The target is a nucleoside phosphorylase domain-containing protein from Actinomycetes. Its binding site combines a strand available for backbone pairing with hydrophobic helix surfaces and nearby loops.

Target sequence: MGGLRAQYGPGTLLVPDQMVDRTKARAQTYFDGLPLPDGSVPNVVHVSLADPYCPVGRKAALAAARGRDWEPVDGGTLVVVEGPRFSTRAESLWHQAQGWSVVGMTGHPEAALARELELCYTSLTLVTDLDAGAETGQGVSHEDVLKVFASNVDRLRDVLFDAVAALPANDARDCLCTTALGGMDPGFELP

The starting design is a 63-residue minibinder that meets this site with a helix and three strands.

Starting sequence: DEDLDEVFDIYLDIFKSRYGITPDDDIYPYEKGDYIVLVKINKKNGSVSFLIVHKKRRRRRRR

Backbone model:
């Protein structure tokens, strides 16, 4: 993921709490009139996405990172772009001016689709480079991006496993993700 | 566990039907008590997410 601010440089671990969709051609929903793999055609249900990430999963991820002495940035907005090109400097500066933290090409439609299935979705972001508008001095090369990922992959895997292990029992989970449809019938059986 | 593999396949199919999984994504299923957790790692950009799925009682388990 690309950092949109100088303090979110390579090696930063960030747990986003917001997302902005700036993609172009991606599907947006299961409720689009197209059949699912089982042949059913879903009804329309309007879900809230005011908070696109599960607070239970976020809490577990933050605690796991701190338990590994990797202080995470708690919160921030991920802007999701279509790609495959990187942002222009003007686009990057526009994203920065909005107060957004990181830019990537993944996380939408995943957060929205998970909500429509009443699933808890959480994301961890490893910053591998500064985005064009946040770049200072020498830019980060592709080689440097690969180094940042390679240097942090084992730590990241350890944080992920610790977060999963620390998830509360289902009956102790205090989130609204599993009731996101509000009892409305989506027209297919949730998995 | 057969239930884990079955749930994993169902979620893969339903996510693929609307995007959300690419050939560069590795997805690992884990069982945690009443949950199944799907961990997604993109091999090219290193983005990571996890999805918490409820274990639902199935009819064959009830009968």
């Amino acid at each position: 993921m690309g950092g949109l601010r100088a303090q979110y440089g390579p090696g930063t671990l960030l747990v986003p709490d917001q997302m902005v969709d700036r993609t172009k051609a991606r599907a947006q929903t299961y409720f689009d009139g197209l059949p699912l793999p089982d042949g059913s055609v879903p009804n329309v249900v309007h879900v809230s996405l005011a908070d696109p990430y599960c607070p239970v999963g976020r809490k577990a991820a933050l605690a796991a990172a701190r338990g590994r002495d990797w202080e995470p940035v708690d919160g921030g907005t991920l802007v999701v772009v279509e790609g495959p090109r990187f942002s222009t400097r003007a686009e990057s500066l526009w994203h920065q001016a909005q107060g957004w933290s990181v830019v990537g090409m993944t996380g939408h439609p995943e957060a929205a689709l998970a909500r429509e299935l009443e699933l808890c979705y959480t994301s961890l972001t490893l910053v591998t480079d500064l985005d064009a508008g946040a770049e200072t001095g020498q830019g980060v090369s592709h080689e440097d991006v690969l180094k940042v990922f390679a240097s942090n992959v084992d730590r990241l895997r350890d944080v992920l496993f610790d977060a999963v292990a620390a998830l509360p029992a289902n009956d102790a989970r205090d989130c609204l993700c599993t009731t996101a449809l509000g009892g409305m019938d989506p027209g297919f059986e949730l998995p | 566990d057969e239930d884990l593999d079955e749930v994993f396949d169902i979620y893969l199919d339903i996510f693929k039907s609307r995007y959300g999984i690419t050939p560069d994504d590795d997805i690992y299923p884990y069982e945690k008590g009443d949950y199944i957790v799907l961990v997604k790692i993109n091999k090219k950009n290193g983005s990571v997410s996890f999805l918490i799925v409820h274990k639902k009682r199935r009819r064959r388990r009830r009968r």

All structures here are computed, and every effect on binding reflects a prediction model's judgment of the interface, not a measurement. Edits always refer to binder residues.

Problem: How do S17M in the helix and F50N in the third strand change the starting design?

Solution: Predicted binding is about the same, and neither edit is kept. M17 adds contact with target Y30. N50 trades hydrophobic packing, including against target L124 and L160, for hydrogen bonds along the target strand. The binder also shifts, so this says little about F50's value in the original pose.

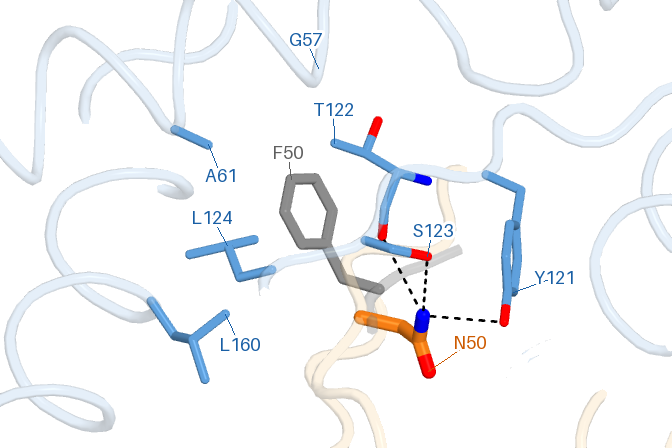
F50N is shown near target Y121, L124 and L160, with the old side chain gray, the new one orange and target residues blue. Dashes in these pictures mark polar contacts in a single prediction; the discussion ignores those that don't recur across predictions.

Problem: What follows from F15L in the helix and K56R in a loop?

Solution: The mutant is level with the start by the score and is set aside. F15 lies against target L113, A114, L117 and L119, whereas leucine only grazes target Y30. Position 56 makes no lasting contact either way. The contacts do not explain why the loss is tolerated.

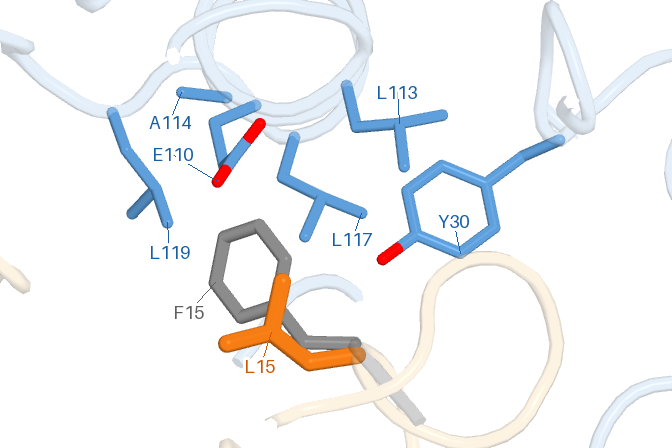
F15L is shown with target L113, A114, L117 and L119.

Problem: Do I14V in the helix and L51I in the third strand help or hurt?

Solution: They are expected to hurt and are dropped. V14 still packs against target L117 but no longer against Y30, L36 or P191, while I51 keeps leucine's partners. The shorter side chain at 14 is the likelier cause.

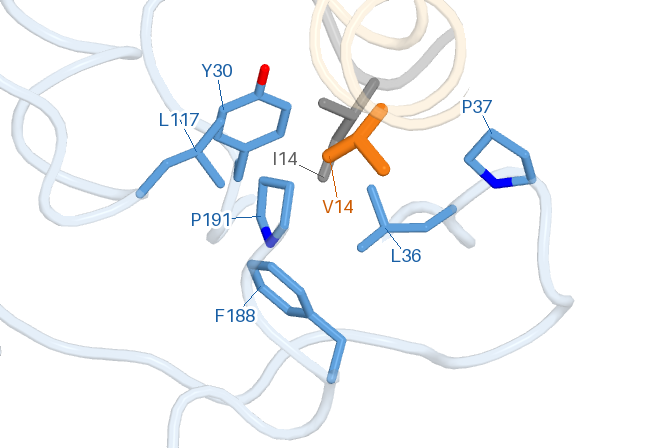
I14V is shown among target Y30, L36, L117 and P191.

Problem: What about Y35W in the second strand with K56F?

Solution: No clear change is predicted, so the start remains the running best. W35 touches target N170 and R173 without tyrosine's hydrogen bonds, and F56 reaches target N170. Gains and losses may cancel.

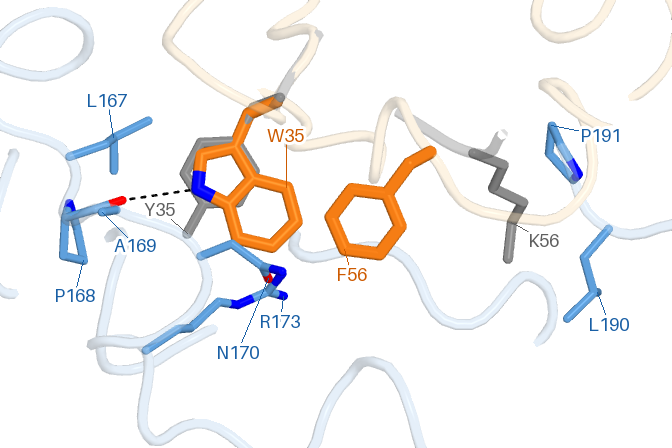
Y35W and K56F are shown near target N170 and R173.

Problem: How does K56F fare alongside another loop edit, D34L?

Solution: Predicted binding again holds steady, and both are left behind. L34 retains contact with target N170 and adds a backbone hydrogen bond to target A169. This time F56 finds no stable partner.

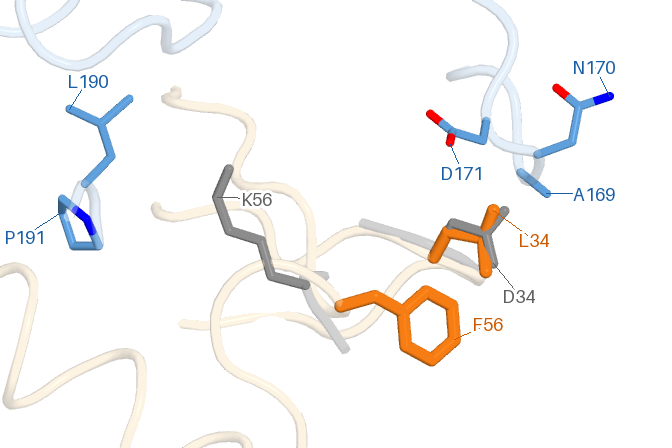
D34L and K56F are shown with target A169 and N170.

Problem: What happens with F15V and D34N?

Solution: Predicted binding is weaker, and the mutant is discarded. V15 leaves the hydrophobic patch, binder Y11 loses target L119 and P191, and N34 still touches target N170. Since leucine also left the patch without penalty, valine's poor fit to a helix may matter.

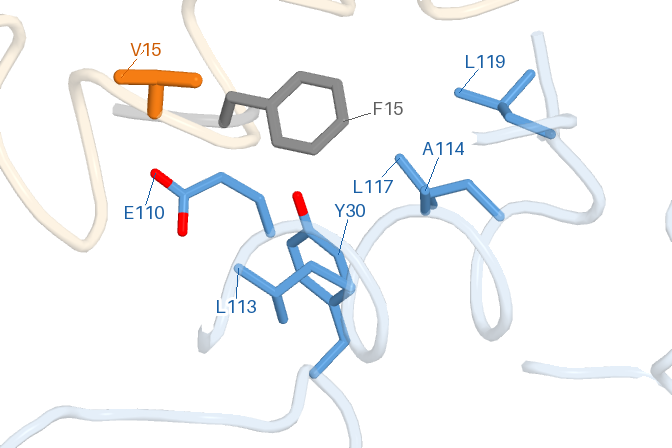
F15V is shown facing target L113, A114, L117 and L119.

Problem: How do I14L and Y35D compare with the start?

Solution: This mutant is superior by the score and becomes the running best. L14 keeps isoleucine's partners, and the backbone of binder F15 gains a hydrogen bond to target Y30. D35 replaces tyrosine's packing and hydrogen bonds with a salt bridge to target R173. Either that charge pairing or leucine's preference for helices could contribute.

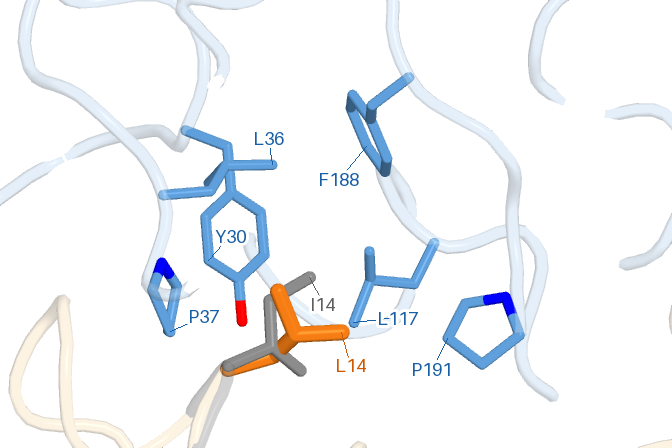
I14L is shown among target Y30, L36, L117 and P191.

Problem: What comes of adding N45E in a loop and L51A?

Solution: Predicted binding is much stronger, and both edits carry forward. N45 only brushes the target, but E45 settles against target M1, G104, M105 and T106, forming hydrogen bonds with M1, M105 and T106. A51 keeps target L119 and gives up Y121. Glutamate's longer reach plausibly drives the gain, though the edits are not tested apart.

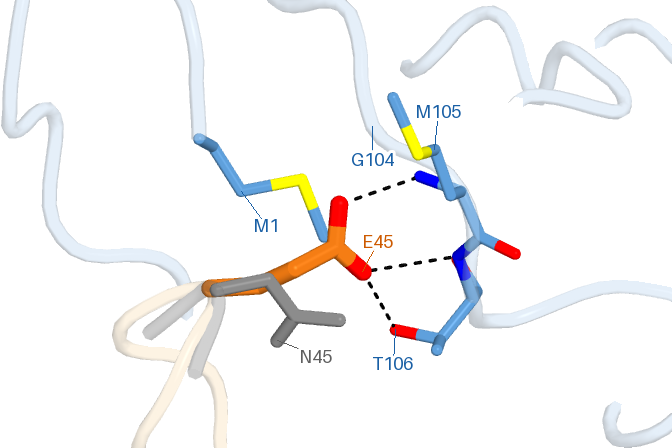
N45E is shown with target M1, G104, M105 and T106.

Problem: Where do K44L in that loop and V53L in the third strand lead?

Solution: The result is inferior by the score, so neither stays. L44 merely skims target H142 and V145, where lysine had no steady contact, and L53 meets target L119 as valine did. These contacts offer no clear reason for the decline.

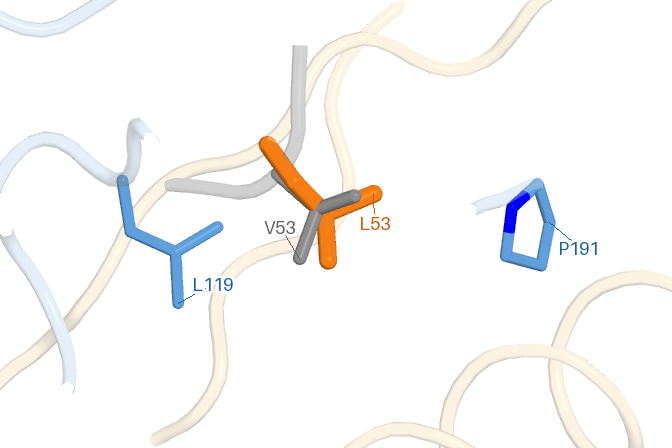
V53L is shown beside target L119 and P191.

Problem: What is the effect of V7F in the helix and H54Y in the third strand?

Solution: The pair is expected to hurt and is dropped. F7 loses valine's contact with target P191. H54 touches target C120 and T178 and hydrogen bonds to N170 and R173, while Y54 only rests against R173. Both replacements may be too bulky.

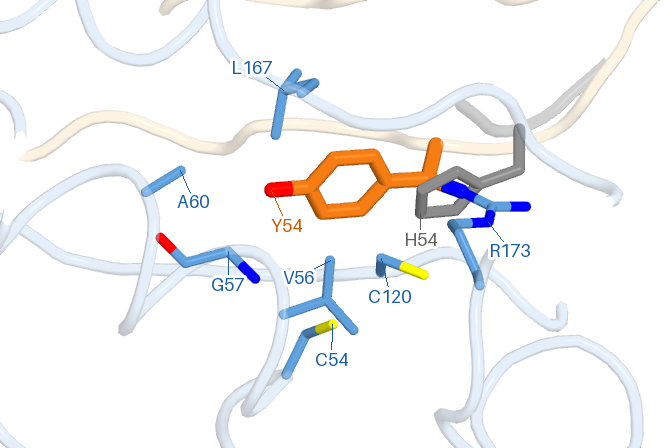
H54Y is shown near target C120, L167 and R173, with the old binder laid onto the new pose.

Problem: How does the binder respond to Y11W in the helix and Y19S just beyond it?

Solution: Predicted binding weakens, and the running best stands. W11 keeps target L117, L119 and P191 but loses L190 and the hydrogen bond to P191's backbone. Small S19 largely gives up tyrosine's packing against target P109 and E110. Either loss could be responsible.

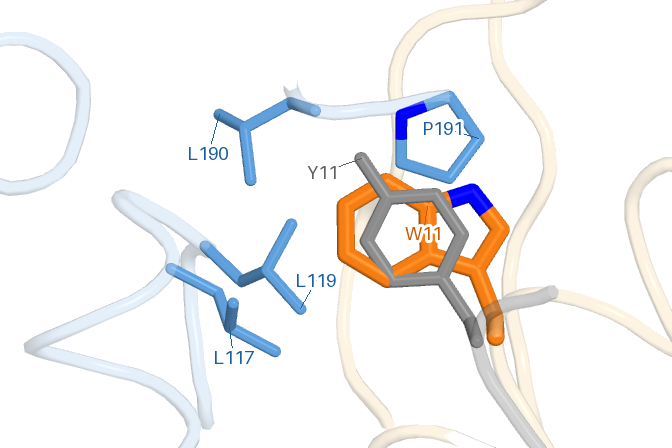
Y11W is shown with target L117, L119, L190 and P191.

Problem: What do the loop edit K43Q and the strand edit V53P do?

Solution: They are expected to make little difference and are not kept. Q43 still touches target F149. P53 preserves contact with target L119 and adds a backbone hydrogen bond to target R173, suggesting that this end of the strand can accommodate proline.

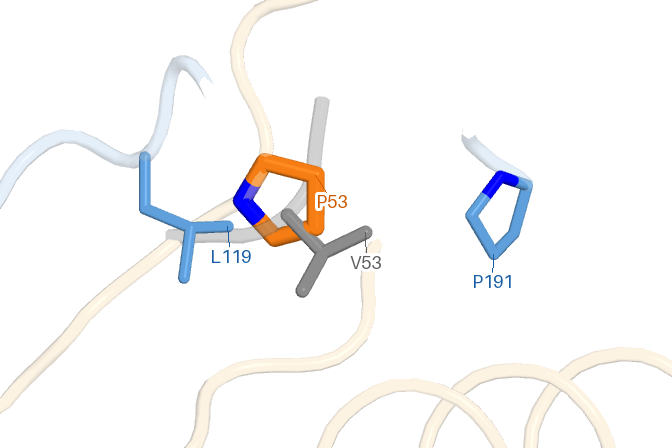
V53P is shown beside target L119 and P191.

Problem: And D35P together with V53M?

Solution: Predicted binding is far weaker, so both are rejected. P35 exchanges the salt bridge to target R173 for contact with A169, and M53 scarcely reaches target L119. Proline may distort the second strand, but methionine's poorer packing could share the blame.

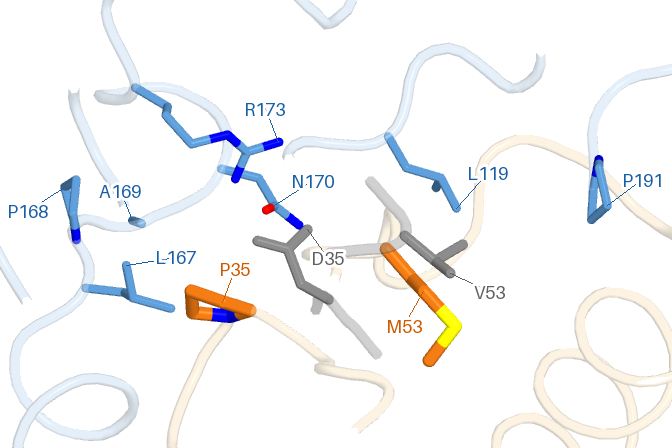
D35P and V53M are shown with target L119, A169 and R173.

Problem: What results from V39R in the second strand and V48A in the third?

Solution: The pair is expected to help and joins the running best. R39 keeps target L160 and F161 and adds V164, perhaps using the long hydrocarbon portion of arginine. A48 retains backbone pairing with target L124 and packing against L124 and L156, while losing L160 and a hydrogen bond to S123. Binder Y28 and Y30 gain contacts with target F161 and V164, respectively, so the sheet may sit better overall.

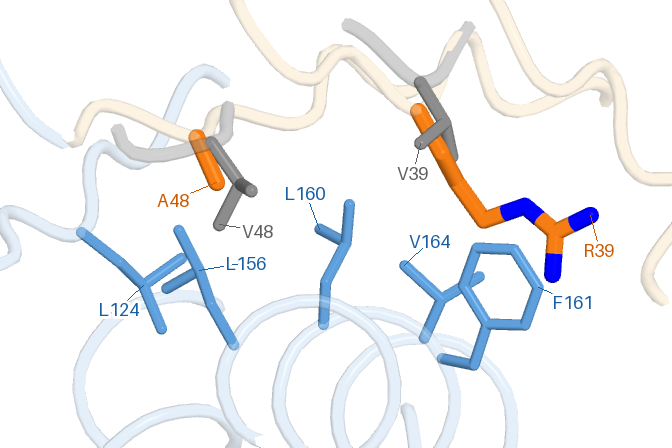
V48A and V39R are shown with target L124, L156, L160, F161 and V164.

Problem: Does anything change with I52V in the third strand and K56E?

Solution: The mutant roughly ties by the score and is not adopted. V52 still pairs with target C120 but no longer reaches L167 or R173. E56 makes only glancing contact with target N170. Binder D35 also loses its salt bridge, without evident cost.

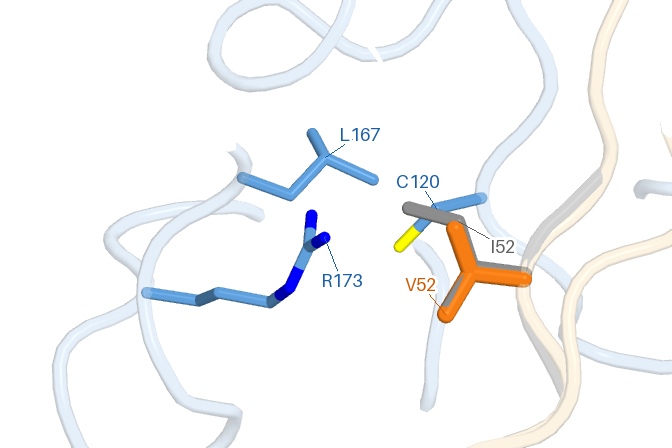
I52V is shown with target C120, L167 and R173.

Problem: What if I52V comes with D35K instead?

Solution: Predicted binding is essentially unchanged, and the running best stays. V52 sheds the same contacts, while K35 replaces the salt bridge with a hydrogen bond to the backbone of target P168. A negative charge at 35 therefore appears dispensable.

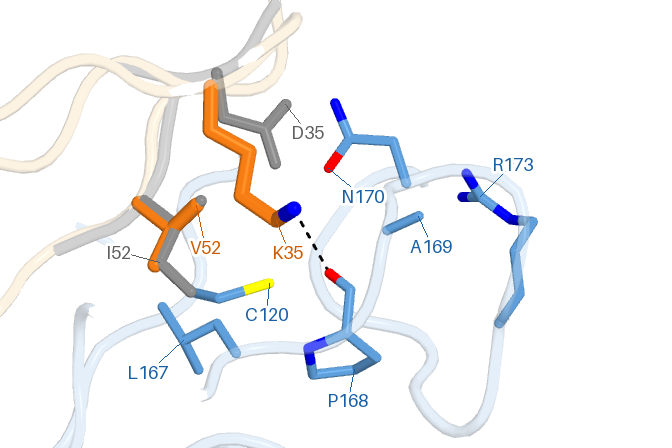
I52V and D35K are shown near target C120, P168 and R173.

Problem: How do Y11F and L14M affect the design?

Solution: They make it inferior by the score and are dropped. F11 lacks the hydroxyl that bonds to target P191 and also loses L190. M14 adds target P37 and F188, but binder V7 and I10 lose target P191. A looser hold around that proline may be the cause, although other mutants lose the hydrogen bond without penalty.

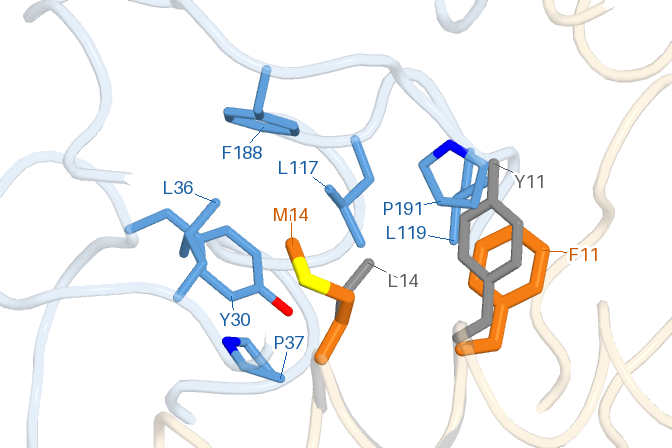
L14M and Y11F are shown with target Y30, P37, L117, F188 and P191.

The overall best design carries I14L, Y35D, V39R, N45E, V48A and L51A, and its predicted binding is much stronger than that of the start.

Final sequence: DEDLDEVFDIYLDLFKSRYGITPDDDIYPYEKGDDIVLRKINKKEGSASFAIVHKKRRRRRRR

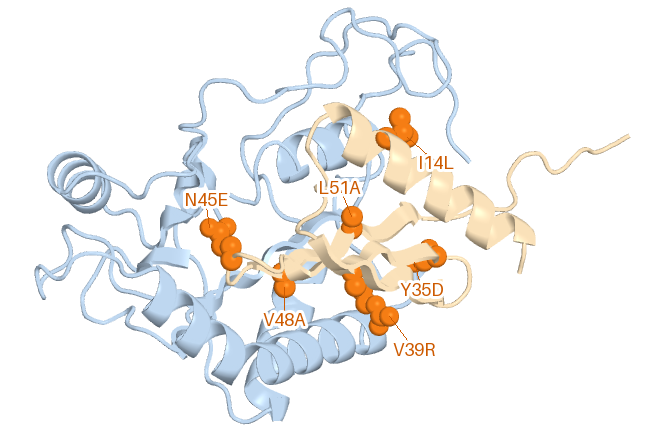
The final complex is shown with the target pale blue, the binder pale orange and side chains that differ from the start as orange spheres.

The predictions favor a binder whose G46, A48, F50 and I52 pair their backbones with target L126, L124, T122 and C120. Alanine suits binder positions 48 and 51, while F50 covers hydrophobic surface. At one end of this strand, the favored design has glutamate at 45 bonding to target M105 and T106. At the other, it has histidine at 54 bonding to target N170 and R173. A long side chain at 39 lies across target L160, F161 and V164.

On the binder helix, the predictions favor tyrosine at 11, leucine at 14 and phenylalanine at 15 around target L117, with R18 pairing with target D32. Leucine is tolerated at 15, and positions 35 and 56 accept varied chemistry. Because the edits come in pairs, the warnings are tentative: the predictions disfavor designs with valine at 14 or 15, larger aromatics at 7 and 54, replacement of Y11, leucine or methionine at 53, or proline at 35.